A nanobody against a UPF0102 protein

A phenylalanine ends the target's chain, its ring following a tyrosine and a threonine in a loop. The target was UPF0102 protein A2218_11480 from unclassified Elusimicrobiota, possibly a single domain of it. The structures and outcomes here all came from computation, with no affinity measured.

Target sequence: MSSSDLGRLAEDKAAEYLKTLGYKILDLRWGCPLGELDIVASEGGTMVFVEVRSRSSSSYGFPSETVTKKKQAKVIKAALSYLKAKNLKPEELRFDVIGFTGGAGEPEHIINAFEAGGYTF

Starting nanobody, numbered sequentially: EVQLQASGGGFVQPGGSLRLSCAASGYTLSDYNIGWFRQAPGKEREFVSAIGSSPSSKTYYADSVKGRFTISRDNSKNTVYLQMNSLRAEDTATYYCAPVVRIGGRWFVAESDYWGQGTQVTVSS

In silico complex, binder last:
Amino acid sequence: MSSSDLGRLAEDKAAEYLKTLGYKILDLRWGCPLGELDIVASEGGTMVFVEVRSRSSSSYGFPSETVTKKKQAKVIKAALSYLKAKNLKPEELRFDVIGFTGGAGEPEHIINAFEAGGYTF
Amino acid sequence: EVQLQASGGGFVQPGGSLRLSCAASGYTLSDYNIGWFRQAPGKEREFVSAIGSSPSSKTYYADSVKGRFTISRDNSKNTVYLQMNSLRAEDTATYYCAPVVRIGGRWFVAESDYWGQGTQVTVSS
């Protein structure tokens, strides 16, 4: 299975998991010149952007070790671009991470996972 | 494209009052969440206050200004106001308004690298 196939499988599983929790899925794999958004969802009045991670068993540490402030800023900029493109002005945004280990279908959902410093991106 | 103009700054003695205005041309401000930030020389910018888009127009304040500052919206004038009462020396700063969004309980400017032109508030005896 290619890394591209594994990523798509993980994203689809994450979307289904979120639906079981009552989230509304708005978009999958949305892209713009600034970056990509794996899942765009809403929970209540909050727009939720979900970064999906997967790792093969026994390879490397949990994917959160690769999320830098620079990567987080890129995802946030892509999210703001999404809002502009869709003419949406939600009061509240949230950035979550969903991780899968070994493809077992056991999601780890980290709510509000991004560290945002300052007041601009 | 939204262009916001902050105005109403000036010199005032401790305990005095000022009202800042945030106005836009070409856009309806009631559709936006609007926030005020301030920056003193040599310090980082900090959040002051925010008001949500209409109709909710829910208000938010930094702890340092709560009870002294009041943010409000006048849709007929397409303007957001920051009424600053009981001013203190530590309120001295350049004040900026911007469209904002809330992420993880903190307020951010909704447009990358947008700050616009600010208005100076100086509180000094």
């Amino acid at each position: 299975m290619s890394s591209s196939d594994l990523g798509r499988l993980a994203e689809d599983k994450a979307a289904e998991y979120l639906k079981t929790l009552g989230y509304k899925i708005l978009d999958l794999r949305w892209g713009c010149p600034l970056g990509e958004l794996d899942i765009v969802a809403s929970e209540g009045g909050t727009m939720v952007f979900v970064e999906v991670r997967s790792r093969s068993s026994s390879s490397y540490g949990f994917p959160s070790e690769t999320v830098t402030k620079k990567k987080q800023a890129k995802v946030i900029k892509a999210a703001l671009s999404y809002l502009k493109a869709k003419n949406l002005k939600p009061e509240e945004l949230r950035f979550d991470v969903i991780g899968f280990t070994g493809g077992a279908g056991e999601p780890e959902h980290i709510i509000n996972a991004f560290e945002a410093g300052g007041y601009t991106f | 494209e939204v262009q916001l103009q902050a105005s109403g700054g000036g010199f005032v003695q401790p305990g005095g009052s000022l009202r800042l205005s945030c106005a836009a041309s070409g856009y309806t401000l009631s559709d936006y969440n609007i926030g005020w930030f301030r920056q003193a020389p040599g310090k980082e910018r900090e959040f002051v206050s925010a008001i949500g888009s209409s109709p909710s127009s829910k208000t938010y304040y930094a702890d340092s200004v709560k009870g002294r500052f009041t943010i409000s919206r006048d849709n007929s004038k397409n303007t957001v106001y920051l009424q600053m009462n009981s001013l203190r020396a530590e309120d001295t700063a350049t004040y900026y308004c911007a469209p904002v969004v809330r992420i993880g309980g903190r307020w951010f400017v909704a447009e990358s690298d947008y700050w616009g032109q600010g208005t100076q508030v100086t509180v000094s005896s």

Besides the tail ending in Phe121, the target's site included a helix bearing Ile76, Lys77, Leu80, Leu83 and Lys84, and a loop running from Lys89 through Glu92 into a strand at Leu93. Every mutation was in the nanobody. Each mutant was compared with the reference, the best design up to then.

The first mutant combined Gly105Asn and Ser112Leu in CDR3, where the old residues grazed the target's Glu92 and Lys77, respectively. It came out ahead in the prediction and became the reference. Asn105 found no steady partner, whereas Leu112 lay against the target's Leu34, Lys77, Leu80 and Phe121. Covering this largely nonpolar patch probably outweighed the loss of binder Val109's backbone bond to target Tyr119.

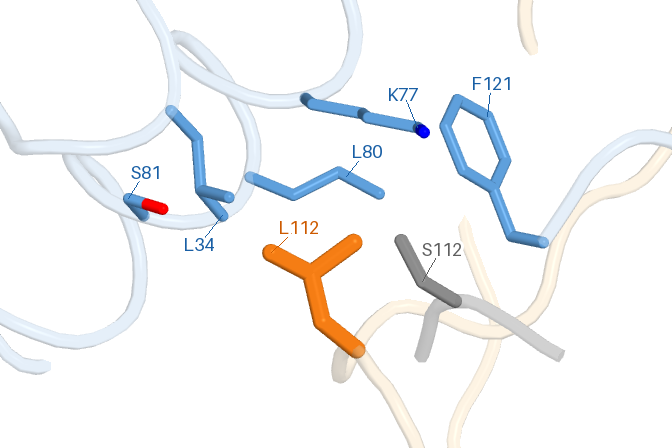
Ser112Leu beside target Leu34, Lys77, Leu80 and Phe121, with the old side chain gray, the new one orange and the target's residues blue. Each close-up shows one of several predicted models, with close polar atoms joined by dashes; a bond that most other predictions lack is treated as absent in the text.

Ser56Asn changed a CDR2 residue that brushed target Glu91, and Phe108Tyr a CDR3 ring resting on target Phe121. Computed binding held level, and the reference stayed. Asn56 made no lasting contact, and Tyr108 kept the same partner, its hydroxyl apparently adding little.

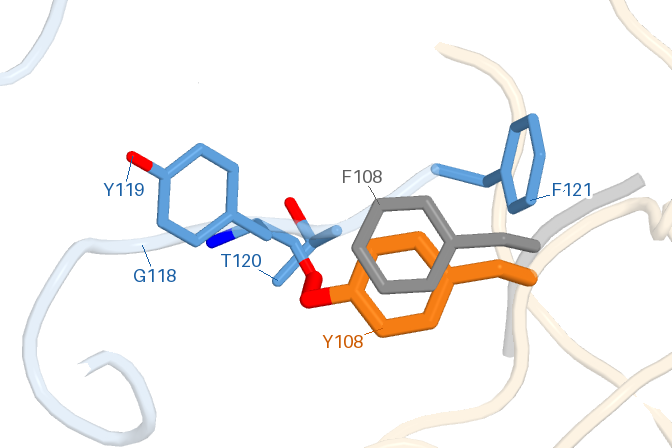
Phe108Tyr with target Tyr119, Thr120 and Phe121.

Ile103Val and Val109Phe came together in CDR3. The isoleucine had leaned on target Leu93 and Phe95, while the valine skimmed Leu80. This mutant fell far behind in the prediction. Val103 kept both partners, and Phe109 reached target Phe121 and made a backbone bond to Tyr119. Binder Phe108 moved off Phe121, but the contacts did not explain so large a drop.

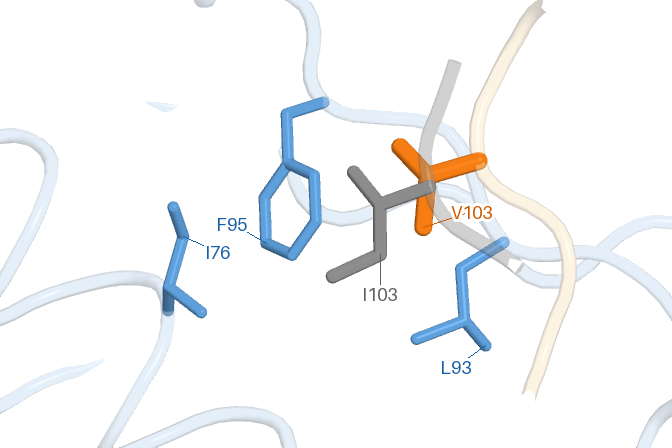
Ile103Val with target Ile76, Leu93 and Phe95.

Tyr32Ser altered a CDR1 ring lying against target Lys89. With it came Arg102Thr, at a residue that touched target Glu92 and paired its backbone with Glu91 and Leu93. Computed binding went down steeply. The nanobody could not be placed reliably, so either shortened side chain might have been responsible.

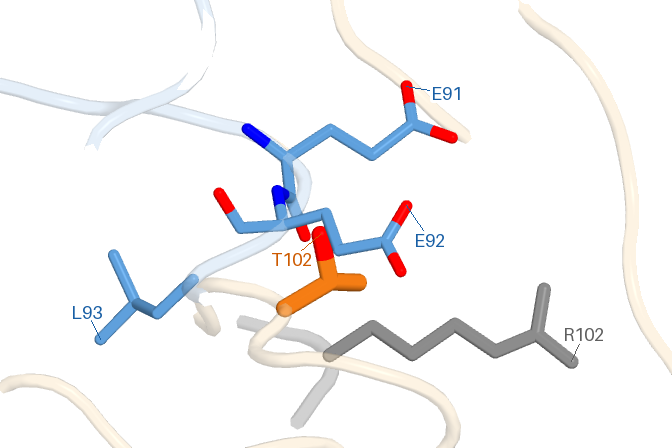
Arg102Thr laid onto the earlier design's pose, with target Glu91, Glu92 and Leu93.

Tyr32Asp replaced the same ring beside target Lys89, while Ala110Trp enlarged a CDR3 residue just within reach of target Leu80. The prediction put the pair far behind. Asp32 formed a salt bridge with Lys89 and Trp110 met Leu80 and Leu83, but the pose shifted and binder Phe108 left target Phe121. The bulky indole may have displaced the loop.

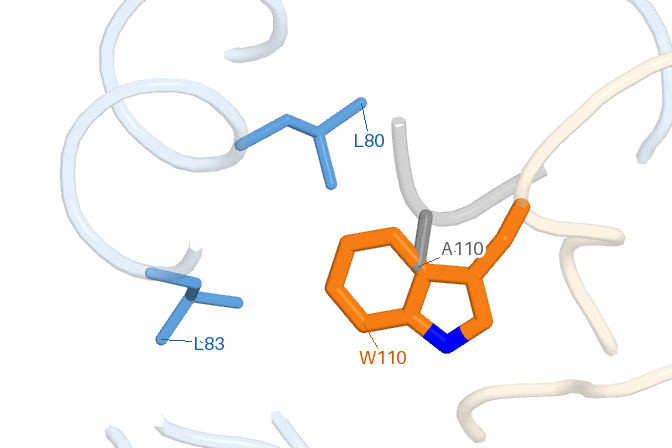
Ala110Trp with target Leu80 and Leu83.

Next were Asp31Gly, at the edge of target Lys89, and Phe108Leu, at the ring on target Phe121. Computed binding went up, making this the new reference. Gly31 remained marginal, but Leu108 settled among the target's Ile76, Leu80, Tyr119 and Thr120, and binder Arg106 gained hydrogen bonds to Thr120. A branched aliphatic side chain seemed to fit between helix and tail better than a ring, though the glycine may have contributed.

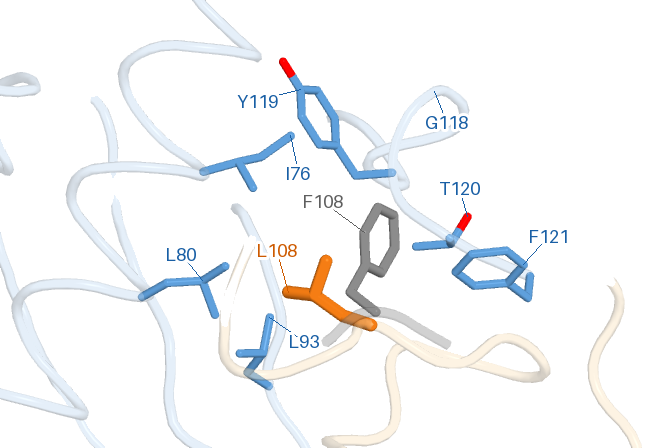
Phe108Leu with target Ile76, Leu80, Tyr119, Thr120 and Phe121.

Val101Ala and Arg102Gly trimmed neighbors in CDR3. The valine had contacted target Pro90, Glu92 and Leu93, and the arginine by now had a salt bridge to Glu92 alongside its backbone pairing. The mutant came out far behind in the prediction, with no trustworthy pose. Less packing, a missing charge and glycine's flexibility could all have loosened the pairing.

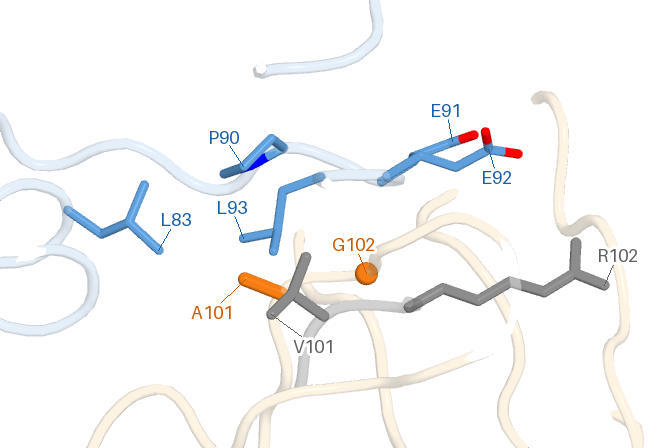
Arg102Gly and Val101Ala with target Pro90, Glu91, Glu92 and Leu93.

Tyr32Arg, next to target Lys89, was paired with Leu112Phe, where leucine covered target Lys77 and Leu80. Computed binding went down. Arg32 put a positive charge close to the lysine, and Phe112 gave up the helix for a glancing touch on target Tyr119. Both repulsion and poorer fit were plausible causes.

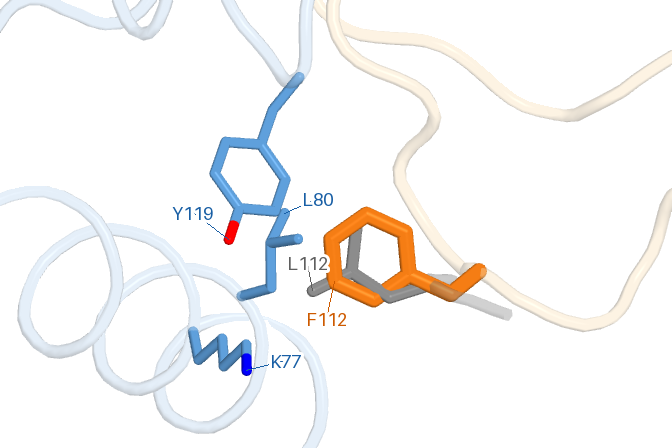
Leu112Phe with target Lys77, Leu80 and Tyr119.

Asn33Thr changed a CDR1 residue that touched target Glu91 and hydrogen-bonded to Pro90's backbone. Its companion, Arg106Ser, changed one that bonded to target Thr120 and lay on Phe121. The prediction was about even, so neither was kept. Thr33 lost the Pro90 bond, but binder Ser53 gained hydrogen bonds to Glu91, while Ser106 merely rested on Thr120. Gains and losses may have canceled.

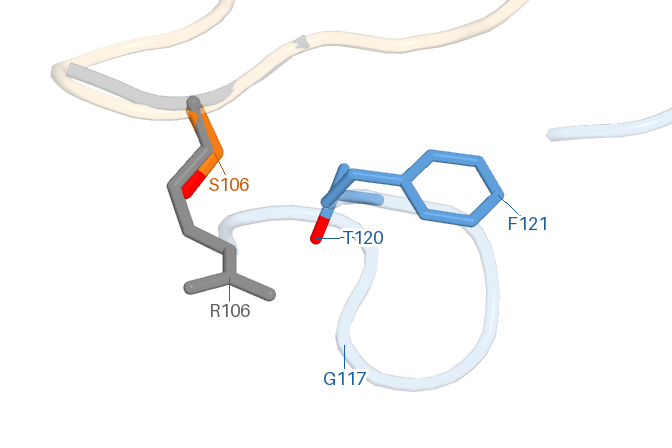
Arg106Ser with target Gly117, Thr120 and Phe121.

Asn33Thr was tried again at the Pro90 contact, now with Ala110Leu at the fringe of target Leu80. This mutant came out ahead in the prediction and took over as reference. Binder Ser53 again bonded to target Glu91, suggesting that Thr33 allowed the rearrangement, and this time Arg106 was intact. Leu110 touched target Leu80 and Leu83 only lightly, leaving its share uncertain.

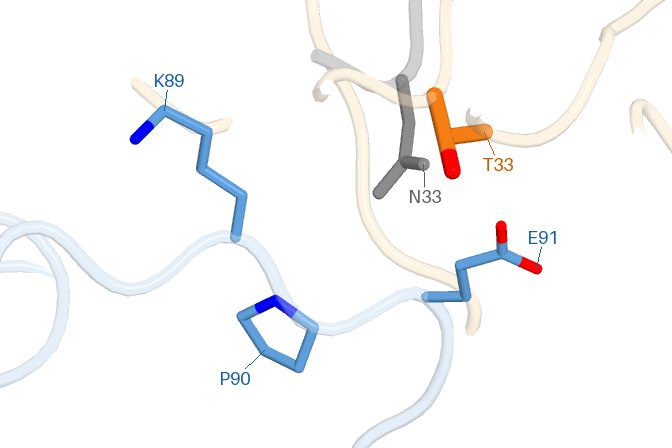
Asn33Thr with target Lys89, Pro90 and Glu91.

Arg102Val and Ile103Arg replaced the salt-bridge partner of target Glu92 and the isoleucine then against target Leu93 and Glu115. Computed binding went down sharply, and no dependable pose emerged. Moving the arginine along by one position probably broke the charge pair and put a charge on a nonpolar surface.

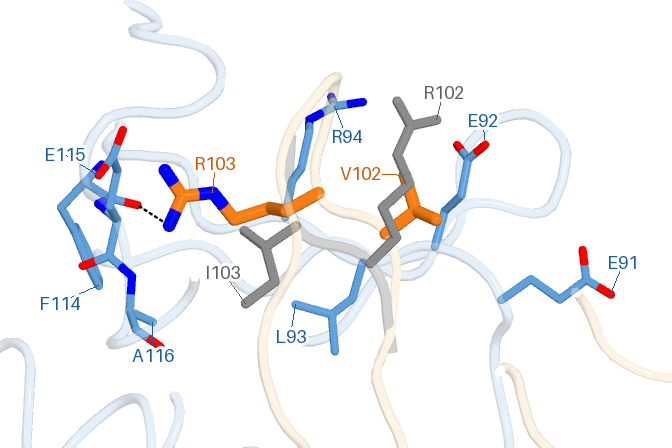
Ile103Arg and Arg102Val with target Glu91, Glu92, Leu93 and Glu115.

Ser53Phe changed the CDR2 serine bonded to target Glu91, and Gly104Val a CDR3 glycine lightly touching target Leu93 and Glu115. The result lagged far behind in the prediction. Phe53 lay against Glu91 without the hydrogen bonds, Val104 met the target's Asn112, and binder Ile103 left Glu115. The lost bonds were one likely cost, and the loop may also have needed glycine's freedom.

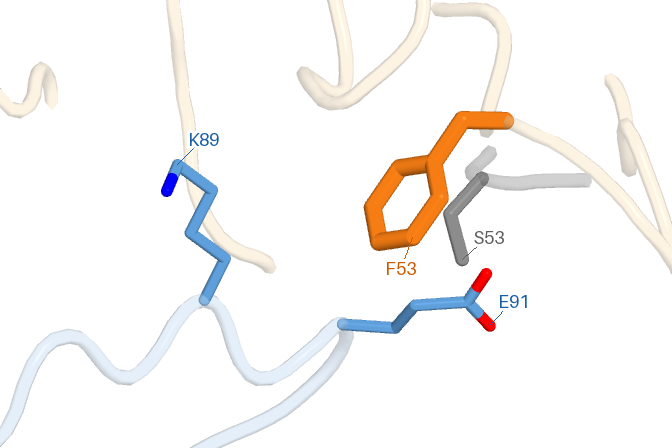
Ser53Phe with target Lys89 and Glu91.

Gly52Ser and Leu110Phe affected light contacts, with target Glu91 and with Leu80 and Leu83, respectively. Computed binding dropped. Ser52 stayed peripheral, while Phe110 pressed on target Leu83 and Lys89. As with tryptophan there, a ring may have been too bulky despite its added contact.

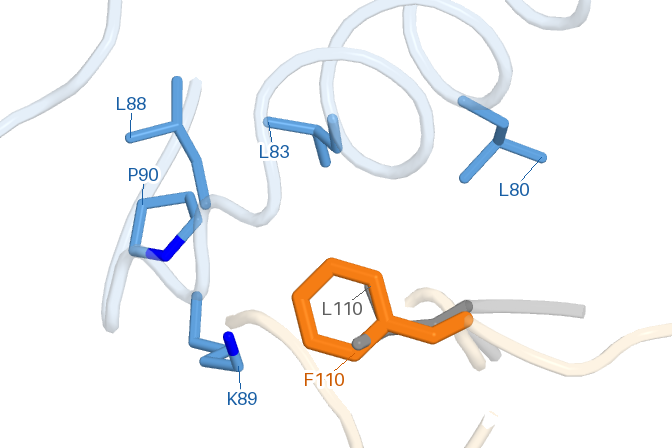
Leu110Phe with target Leu80, Leu83 and Lys89.

Gly31Arg, on the margin of target Lys89, accompanied Val101Leu, where valine nestled along target Pro90 through Leu93. In the prediction, the mutant came out far behind. Arg31 hardly engaged, Leu101 retained only Leu93, and binder Glu111 lost a salt bridge to target Lys84. The longer leucine probably fitted the space poorly.

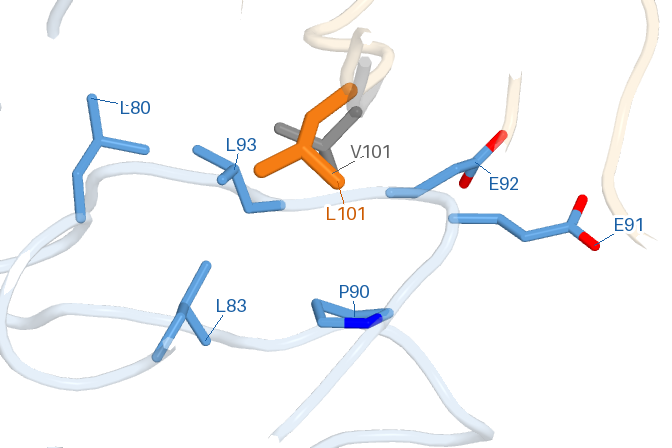
Val101Leu with target Pro90, Glu91, Glu92 and Leu93.

Leu108Met and Leu112Phe changed the leucines that shared target Leu80 and Tyr119, the former also reaching Ile76 and Thr120. Computed binding went down. Met108 lost Tyr119, Phe112 again lost Leu80, and the binder's salt bridge to Lys84 disappeared. Leucine's shape seemed to matter beyond its hydrophobicity.

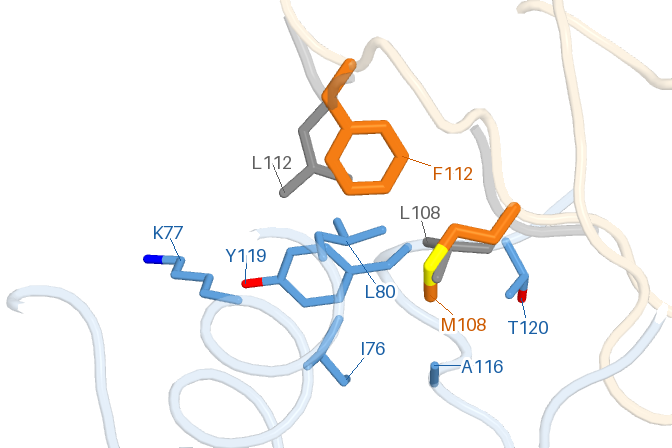
Leu108Met and Leu112Phe with target Ile76, Leu80, Tyr119 and Thr120.

The best design carried Asp31Gly, Asn33Thr, Gly105Asn, Phe108Leu, Ala110Leu and Ser112Leu. It came out far ahead of the start in the prediction, with a confidently modelled interface.

Final nanobody: EVQLQASGGGFVQPGGSLRLSCAASGYTLSGYTIGWFRQAPGKEREFVSAIGSSPSSKTYYADSVKGRFTISRDNSKNTVYLQMNSLRAEDTATYYCAPVVRIGNRWLVLELDYWGQGTQVTVSS

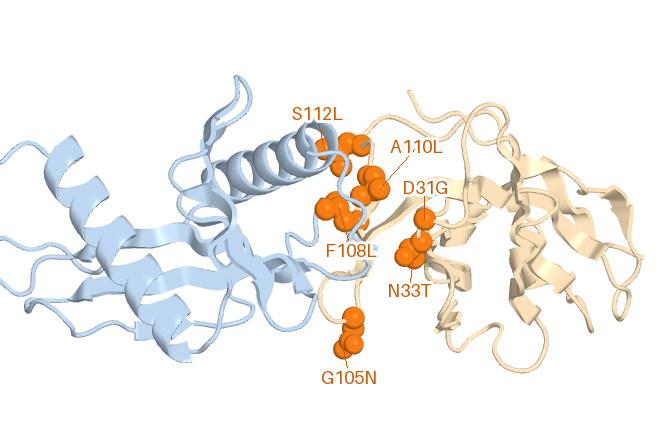
The final complex, with the target pale blue, the binder pale orange and side chains that differ from the start as orange spheres.

Along the target's Pro90 to Leu93 stretch, the predictions favored a compact Val101, a nonpolar Ile103, and Arg102 pairing its backbone with the target while its charge met Glu92. They also favored a small hydrogen-bonding Ser53 at target Glu91 and Tyr32 against target Lys89. Between helix and tail, they favored leucines at binder positions 108 and 112, with Glu111 facing target Lys84 and Arg106 bonding to Thr120. The target's terminal Phe121 was held by the binder's Val109, the backbone of Trp107, and framework residues Phe37, Arg45 and Trp115.

Because mutations came in pairs, individual preferences remained inferences. The predictions argued against replacing Tyr32 or Arg102, resizing Val101, and putting aromatic rings at 53, 110 or 112, even where a ring made a new contact.